# Side-chain swaps in a minibinder against a folate-pathway pyrophosphokinase

The target is 2-amino-4-hydroxy-6-hydroxymethyldihydropteridine pyrophosphokinase from Cytophagales, an enzyme of folate biosynthesis.

Target sequence: MTGIYLLLGTNLGNKTKNLEKVIELLVANRVAIRRESSIYETAAWGIEDQPSFLNQVIEIETSRTPEKLLELLQQIESNMGRVKKIKWGERLIDIDILYFGDTIVDQEKLKIPHPEIQNRRFTLEPMVEIIPELVHPVLSLSQSEMLRACEDKLEVKHYEPVI

The site is built mostly from loops. It offers aromatic side chains (W45, F53, W88, F122), polar strand residues (T42, N55) and charged groups such as K87, E90 and R120.

Starting minibinder, 79 residues: MPLTEEEIAAYRALLEKAANDFVEFREQALELIEELDRSGDADALEAAFDERMGPHRGDQHADAIGRSMDALLEKVRSR

Here is the predicted structure of the unmutated complex.
């Protein structure tokens, strides 16, 4: 099944290596990668210097159900580890399911589409890059329309790794 | 641990910024301001923050708020 979009996020360790490792682990588990957005860096927020976040959206293809995909993603997050002394944002990687085709899931532990897509520039910017016309099956808005209406004040910009 | 007036102002400013900047956490931020005003106590505020925001650990916006709250708490505990 195609039309499955994941949001990758990382702010600890070697951040670009973390994003690459997720893709390697997905492929090792027979998940095909169809599209990759650019990497986006989120502006610092708060009162102390904090590591910036890097985000990337990928489109995948898998025969797994939404629940089995969630299980795999949680295994990958666990395998990549955490920094124990950090209470907030301790994982090296966070992986969210944004969309699973037109499927709507509303379970306590799994909500698809992700409930905060419309509120997050770090999600909408990469989505608009790769599929601006995709319509949210509940909100009936395209990714471009949601980005235009987004009230998130935290700016994001392309992260340009040297190749 | 009782907060000084300056520390209360710093926590309030942070929580007001969170309420302004993150629509999905506005209600929690406002409730935490009520707790700050009620107790004026770092331990009570930390417990309230953990109760209200703990379910959102791993969320990028929640983590940004939490890291800033912990930075203020570190300053309080190191004085």

Every structure described here, and every effect on binding, is a computational estimate rather than a measurement.

## Design 1: Q60R, R67A

Both swaps lie in the binder's helix 4. Q60 hydrogen-bonds to target T42 and N55, and R67 to the backbone of target W88 and G89. Modeling suggests that the binder loses much of its affinity.

R60 still rests against target F53 and F122, but both sets of hydrogen bonds vanish, and either loss could be responsible. The starting design remains the running best.

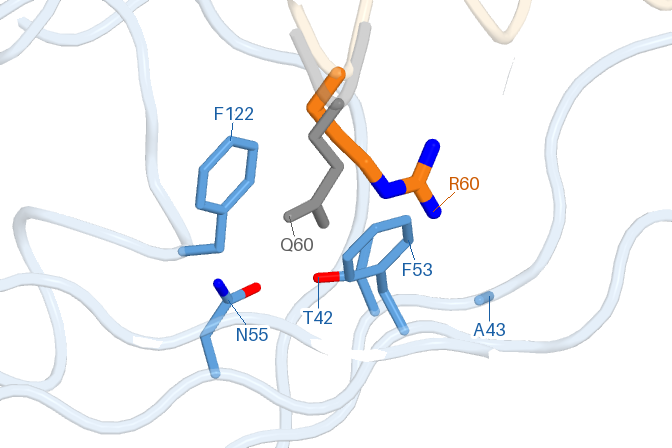
Q60R beside target T42, N55, F53 and F122, with the old side chain gray, the new one orange and target residues blue. Throughout, dashed lines are the polar contacts of just the one model drawn; the description keeps to bonds found in a majority of the models.

## Design 2: D63M, D70E

In helix 4, D63 hydrogen-bonds to the backbone of target G89 but sits near the like charge of target D94, while D70 only grazes target K87 and W88. The predicted outcome for binding is an improvement.

M63 lies against target F53, E90 and R91, and the longer E70 reaches target W88. Binder R26 gains a salt bridge to target E151, although some polar contacts elsewhere disappear. Less repulsion and more packing plausibly outweigh those losses. Both swaps enter the running best.

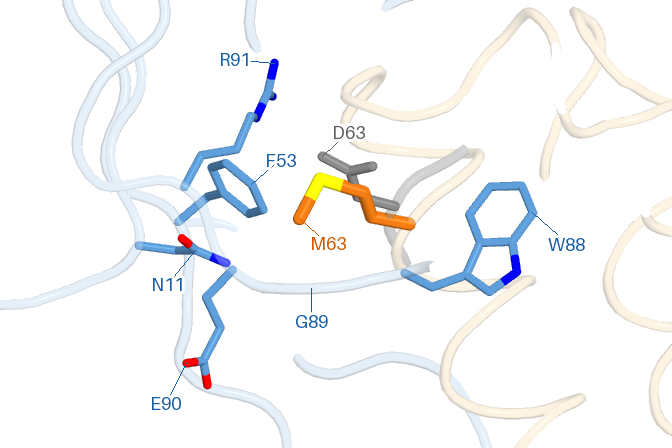
D63M among target F53, W88, G89, E90 and R91.

## Design 3: D59S, E70P, A71Y

The binder's loop residue D59 forms a salt bridge with target R120, while E70 and A71 in helix 4 touch target W88 and E48, respectively. Under these swaps, predicted affinity moves sharply downward.

No reliable bound arrangement emerges, so the new contacts are unknown. Proline, which lacks a backbone NH, may disrupt the helix, and serine cannot replace the lost charge.

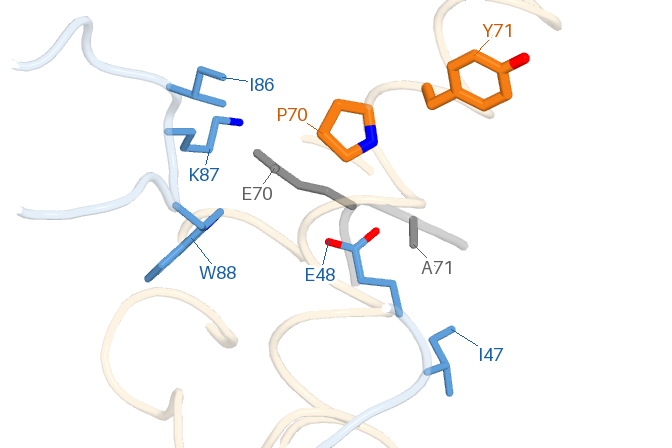
A71Y and E70P laid onto the earlier design's pose, near target E48, K87 and W88.

## Design 4: D50E, Q60R, H61S

D50 in helix 3 pairs with target K87. In helix 4, Q60 hydrogen-bonds to target N55, and H61 to target D152 while touching target R120 and F122. Modeling suggests a large loss of affinity.

E50 keeps the salt bridge, R60 bonds to target T42 instead, and the small S61 hardly reaches the target. The damage probably comes from helix 4, though no swap is tested alone.

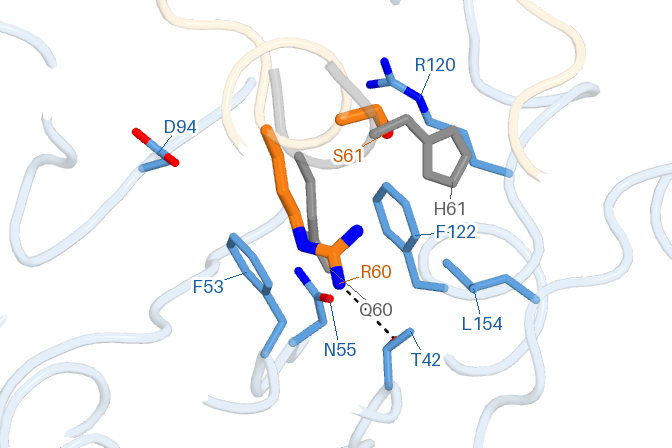
Q60R and H61S near target T42, N55, R120 and F122.

## Design 5: L14Y, A18I, M53W

L14 and A18 in helix 1 lean on target W45, and M53 in helix 3 on target W88. The computed outcome for binding is a steep decline.

I18 and W53 keep their partners, but Y14 leaves target W45. Binder D21 and Q60 also lose their hydrogen bonds to target W45 and N55, suggesting that the added bulk shifts the whole fit.

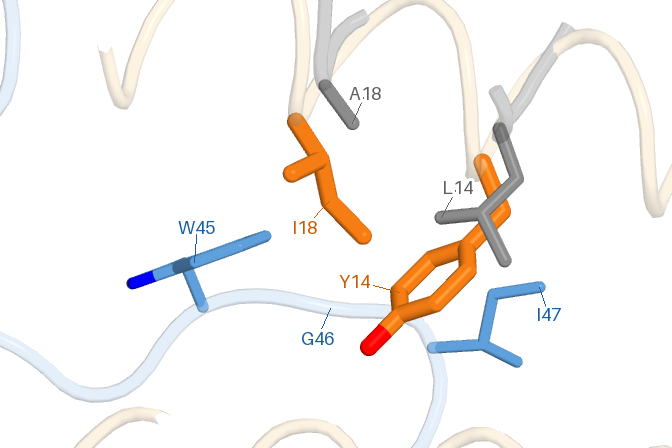
L14Y and A18I beside target W45, G46 and I47.

## Design 6: N20F, E46R, M53Y

N20 in helix 1 just brushes target K153. In helix 3, E46 pairs with target K87 and M53 contacts target W88. Under these swaps, expected affinity falls a long way.

The binder can no longer be placed with confidence. Putting a positive arginine opposite a target lysine is a plausible cause, but the new aromatic rings may also fit poorly.

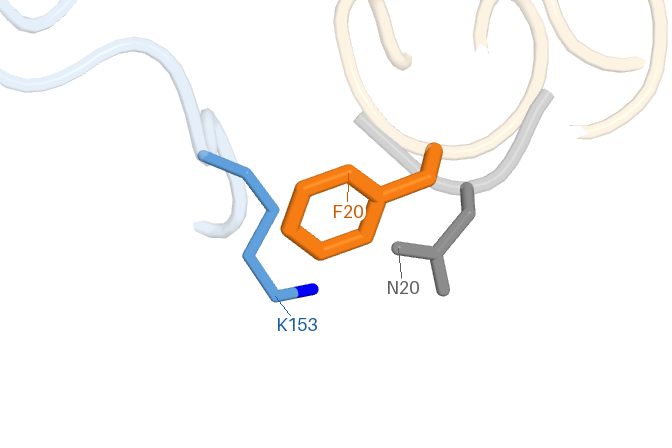
N20F laid onto the earlier design's pose, beside target K153.

## Design 7: V23I, E24A, D50N

In the loop after helix 1, V23 touches target N119 and E151, and E24 pairs with target R120. D50 in helix 3 pairs with target K87. Modeling suggests that much of the affinity is lost.

The bound structure is uncertain. Two acids that formed salt bridges become neutral, which may loosen the hold on both basic partners.

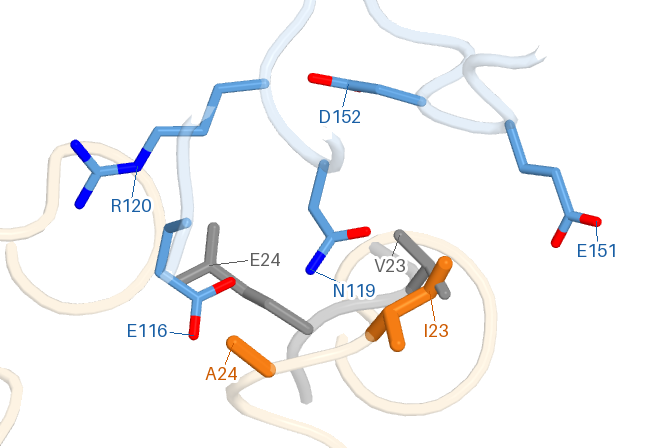
E24A and V23I with target E116, N119, R120 and E151.

## Design 8: L14F, D21H

In helix 1, L14 contacts target W45 and I47, while D21 hydrogen-bonds to target W45 and, backbone to backbone, to target K153. The predicted outcome for binding is a decline.

Both new rings touch target W45, but the hydrogen bonds at position 21 are gone. Packing alone seems a poor substitute, although F14 may share the blame.

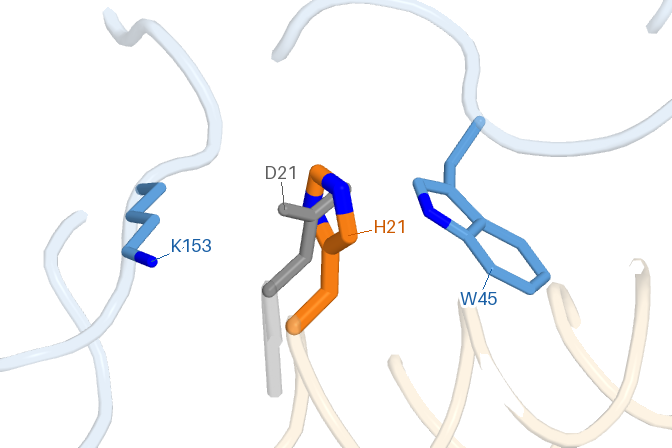
D21H beside target W45 and K153.

## Design 9: M63D, S68D

In helix 4, M63 rests on target F53, E90 and R91, and S68 hydrogen-bonds to the backbone of target I47. Under these swaps, modeled affinity moves downward.

D68 adds hydrogen bonds to target E48 and Q50, yet D63 again sits near target D94 and gives up the methionine's packing. This fits the idea that position 63 contributes to the gain in design 2, and shows that extra hydrogen bonds need not mean a better design.

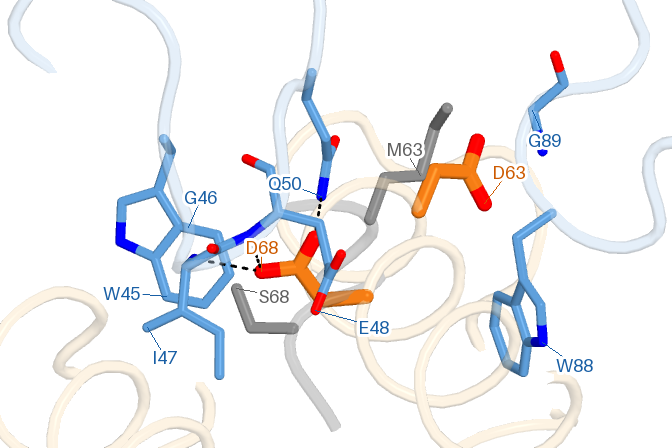
M63D and S68D with target I47, E48, Q50, W88 and G89.

## Design 10: L14F, D21E, E24A

L14 and D21 in helix 1 both contact target W45, and loop residue E24 forms a salt bridge with target R120. Modeling suggests that the binder loses a great deal of affinity.

F14 and E21 preserve most of the old contacts, whereas A24 merely touches target N119. The missing salt bridge is the leading suspect, though binder R57 also loses its hydrogen bond to target K87.

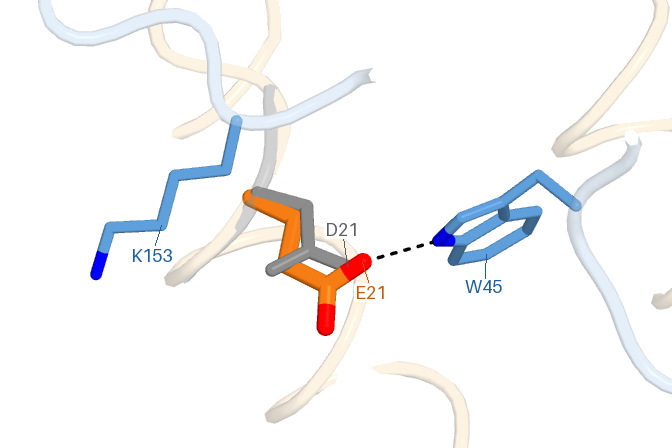
D21E beside target W45 and K153.

## Design 11: Q60K, M63N, S68A

Along helix 4, Q60 hydrogen-bonds to target N55, M63 lies against target F53, and S68 bonds to the backbone of target I47. The expected outcome for binding is a large decline.

Neither hydrogen bond survives, and N63 shifts to target W88 and G89. Like arginine, K60 keeps its aromatic neighbors but misses target N55, hinting that this spot prefers glutamine's neutral amide.

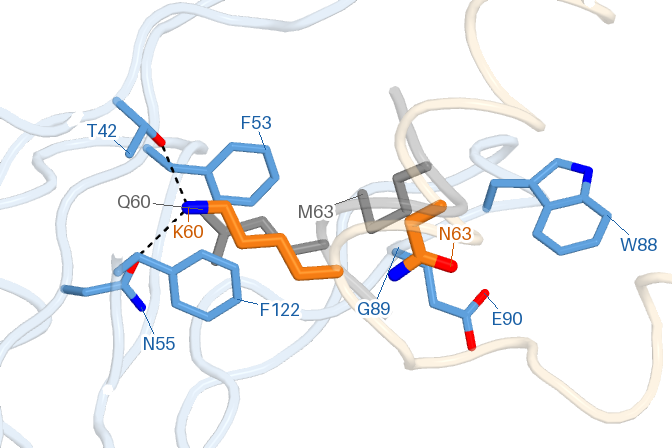
Q60K and M63N among target F53, N55, W88, G89 and F122.

## Design 12: F49W, R57Q, A71T

F49 in helix 3 and loop residue R57 both press on target W88, with R57 also bonding to the backbone of target K87. A71 in helix 4 touches target E48. Under these swaps, computed affinity drops steeply.

W49 and T71 keep their partners, but Q57 loses target K87 and scarcely meets target W88. Arginine's reach may be worth more than its nearby like charge costs.

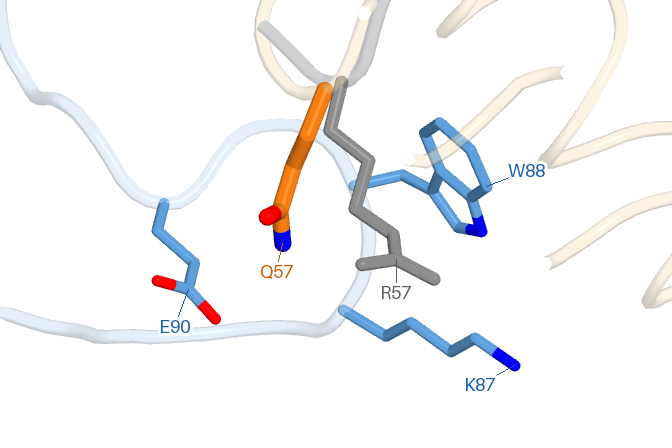
R57Q near target K87, W88 and E90.

## Design 13: F22I, A64Q, R67K

The binder's loop residue F22 contacts target W45 and L154. In helix 4, A64 meets target W45 and Q50, and R67 lies against target Q50 and W88. Modeling suggests that the binder gains affinity.

I22 keeps both hydrophobic partners, Q64 reaches target F53, and K67 adds a salt bridge to target E90 without losing its packing. The new contacts probably help, but their shares cannot be separated. All three swaps join the running best.

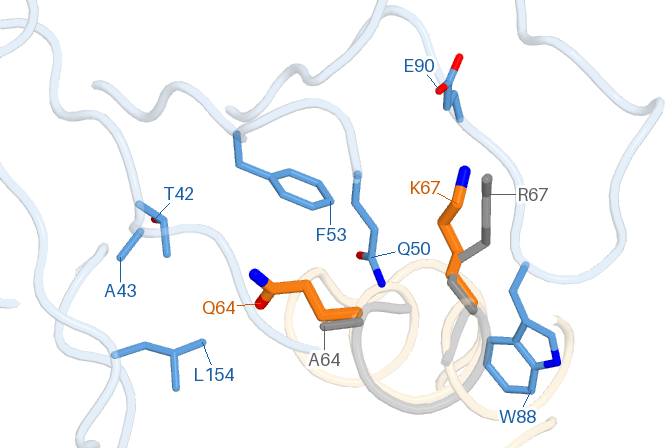
R67K and A64Q among target Q50, F53, W88 and E90.

## Design 14: I22E, V23S

In the loop after helix 1, I22 sits against target W45 and L154, and V23 against target N119, E151 and D152. The predicted outcome for binding is a severe decline.

E22 brings a like charge near target D152, S23 finds no lasting partner, and binder R26 loses its salt bridge. This stretch appears to need nonpolar side chains to stay seated.

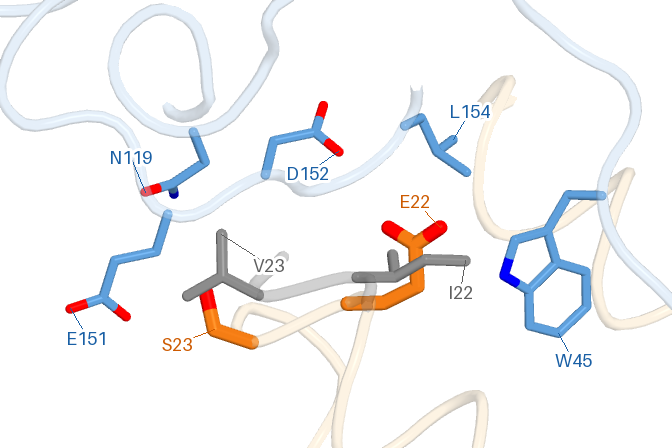
I22E and V23S with target W45, N119, E151, D152 and L154.

## Design 15: E24D, K75H

The binder's loop residue E24 pairs with target R120 close to target E116, while K75 in helix 4 has no stable target contact. Under these swaps, predicted affinity moves far downward.

D24 keeps the salt bridge and H75 remains unengaged, so the contacts do not explain the result.

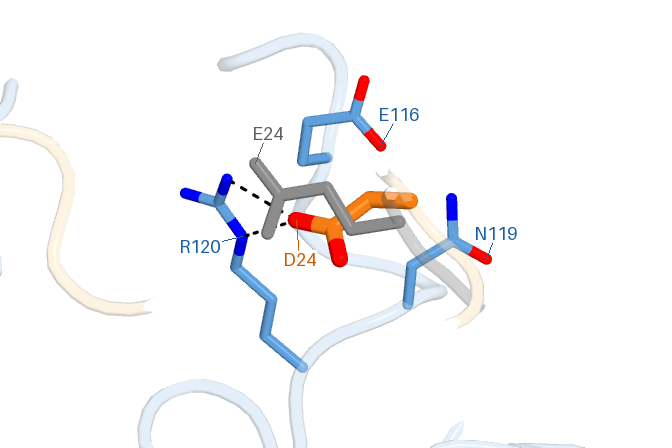
E24D beside target E116, N119 and R120.

## Design 16: V23M, E70D

The binder's loop residue V23 touches target N119, E151 and D152, and E70 in helix 4 rests on target K87 and W88. Modeling suggests that the binder loses affinity.

M23 retains only target E151. D70 gains a salt bridge to target K87 and a hydrogen bond to target W88, but binder D50 and M53 lose their contacts with those same residues. The new interactions may simply displace old ones.

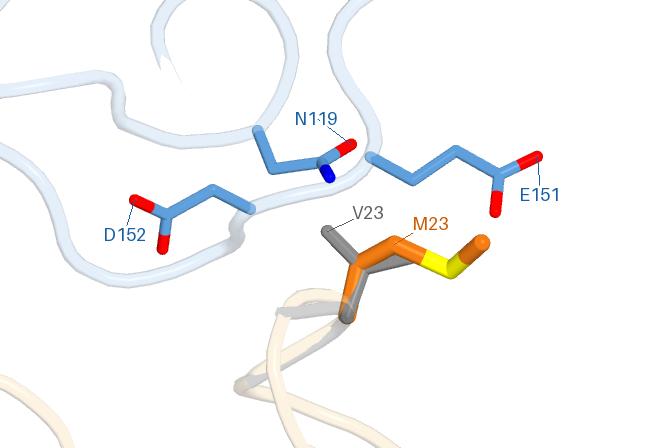
V23M beside target N119, E151 and D152.

## What this target wants

The overall best is design 13, which carries F22I, D63M, A64Q, R67K and D70E. It is predicted to bind far better than the start, with a confidently modeled interface.

Final sequence: MPLTEEEIAAYRALLEKAANDIVEFREQALELIEELDRSGDADALEAAFDERMGPHRGDQHAMQIGKSMEALLEKVRSR

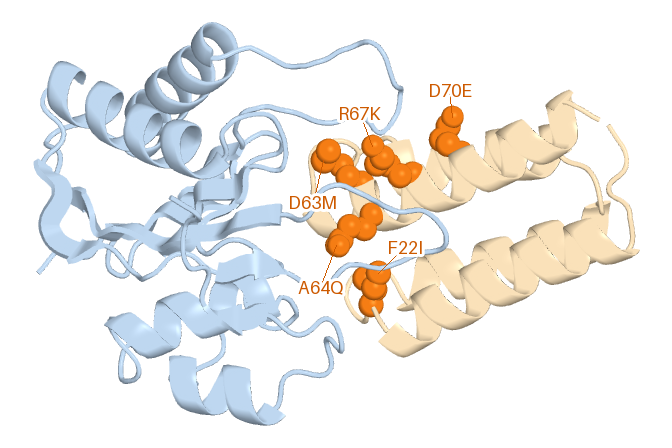
The final complex, with the target pale blue, the binder pale orange and side chains that differ from the start as orange spheres.

The predictions favor nonpolar packing around two tryptophans: binder L14, A18, I22 and I65 on target W45, and binder F49 and M53 on target W88, supported by the long R57. Near target F53 and F122, they favor binder Q60 and H61, which both pack and hydrogen-bond, alongside the uncharged M63 and Q64.

Around this core, the preferred binder keeps hydrogen-bonding D21 and compact V23. It offers E24 and D59 to target R120, E46 and D50 to target K87, and K67 to target E90.

Because the swaps come in groups, each preference is an inference. With that caution, the predictions argue against extra bulk around the tryptophans, a positive charge at binder position 60, acids at 22 or 63, proline in helix 4, and removing the acids that face target K87 and R120.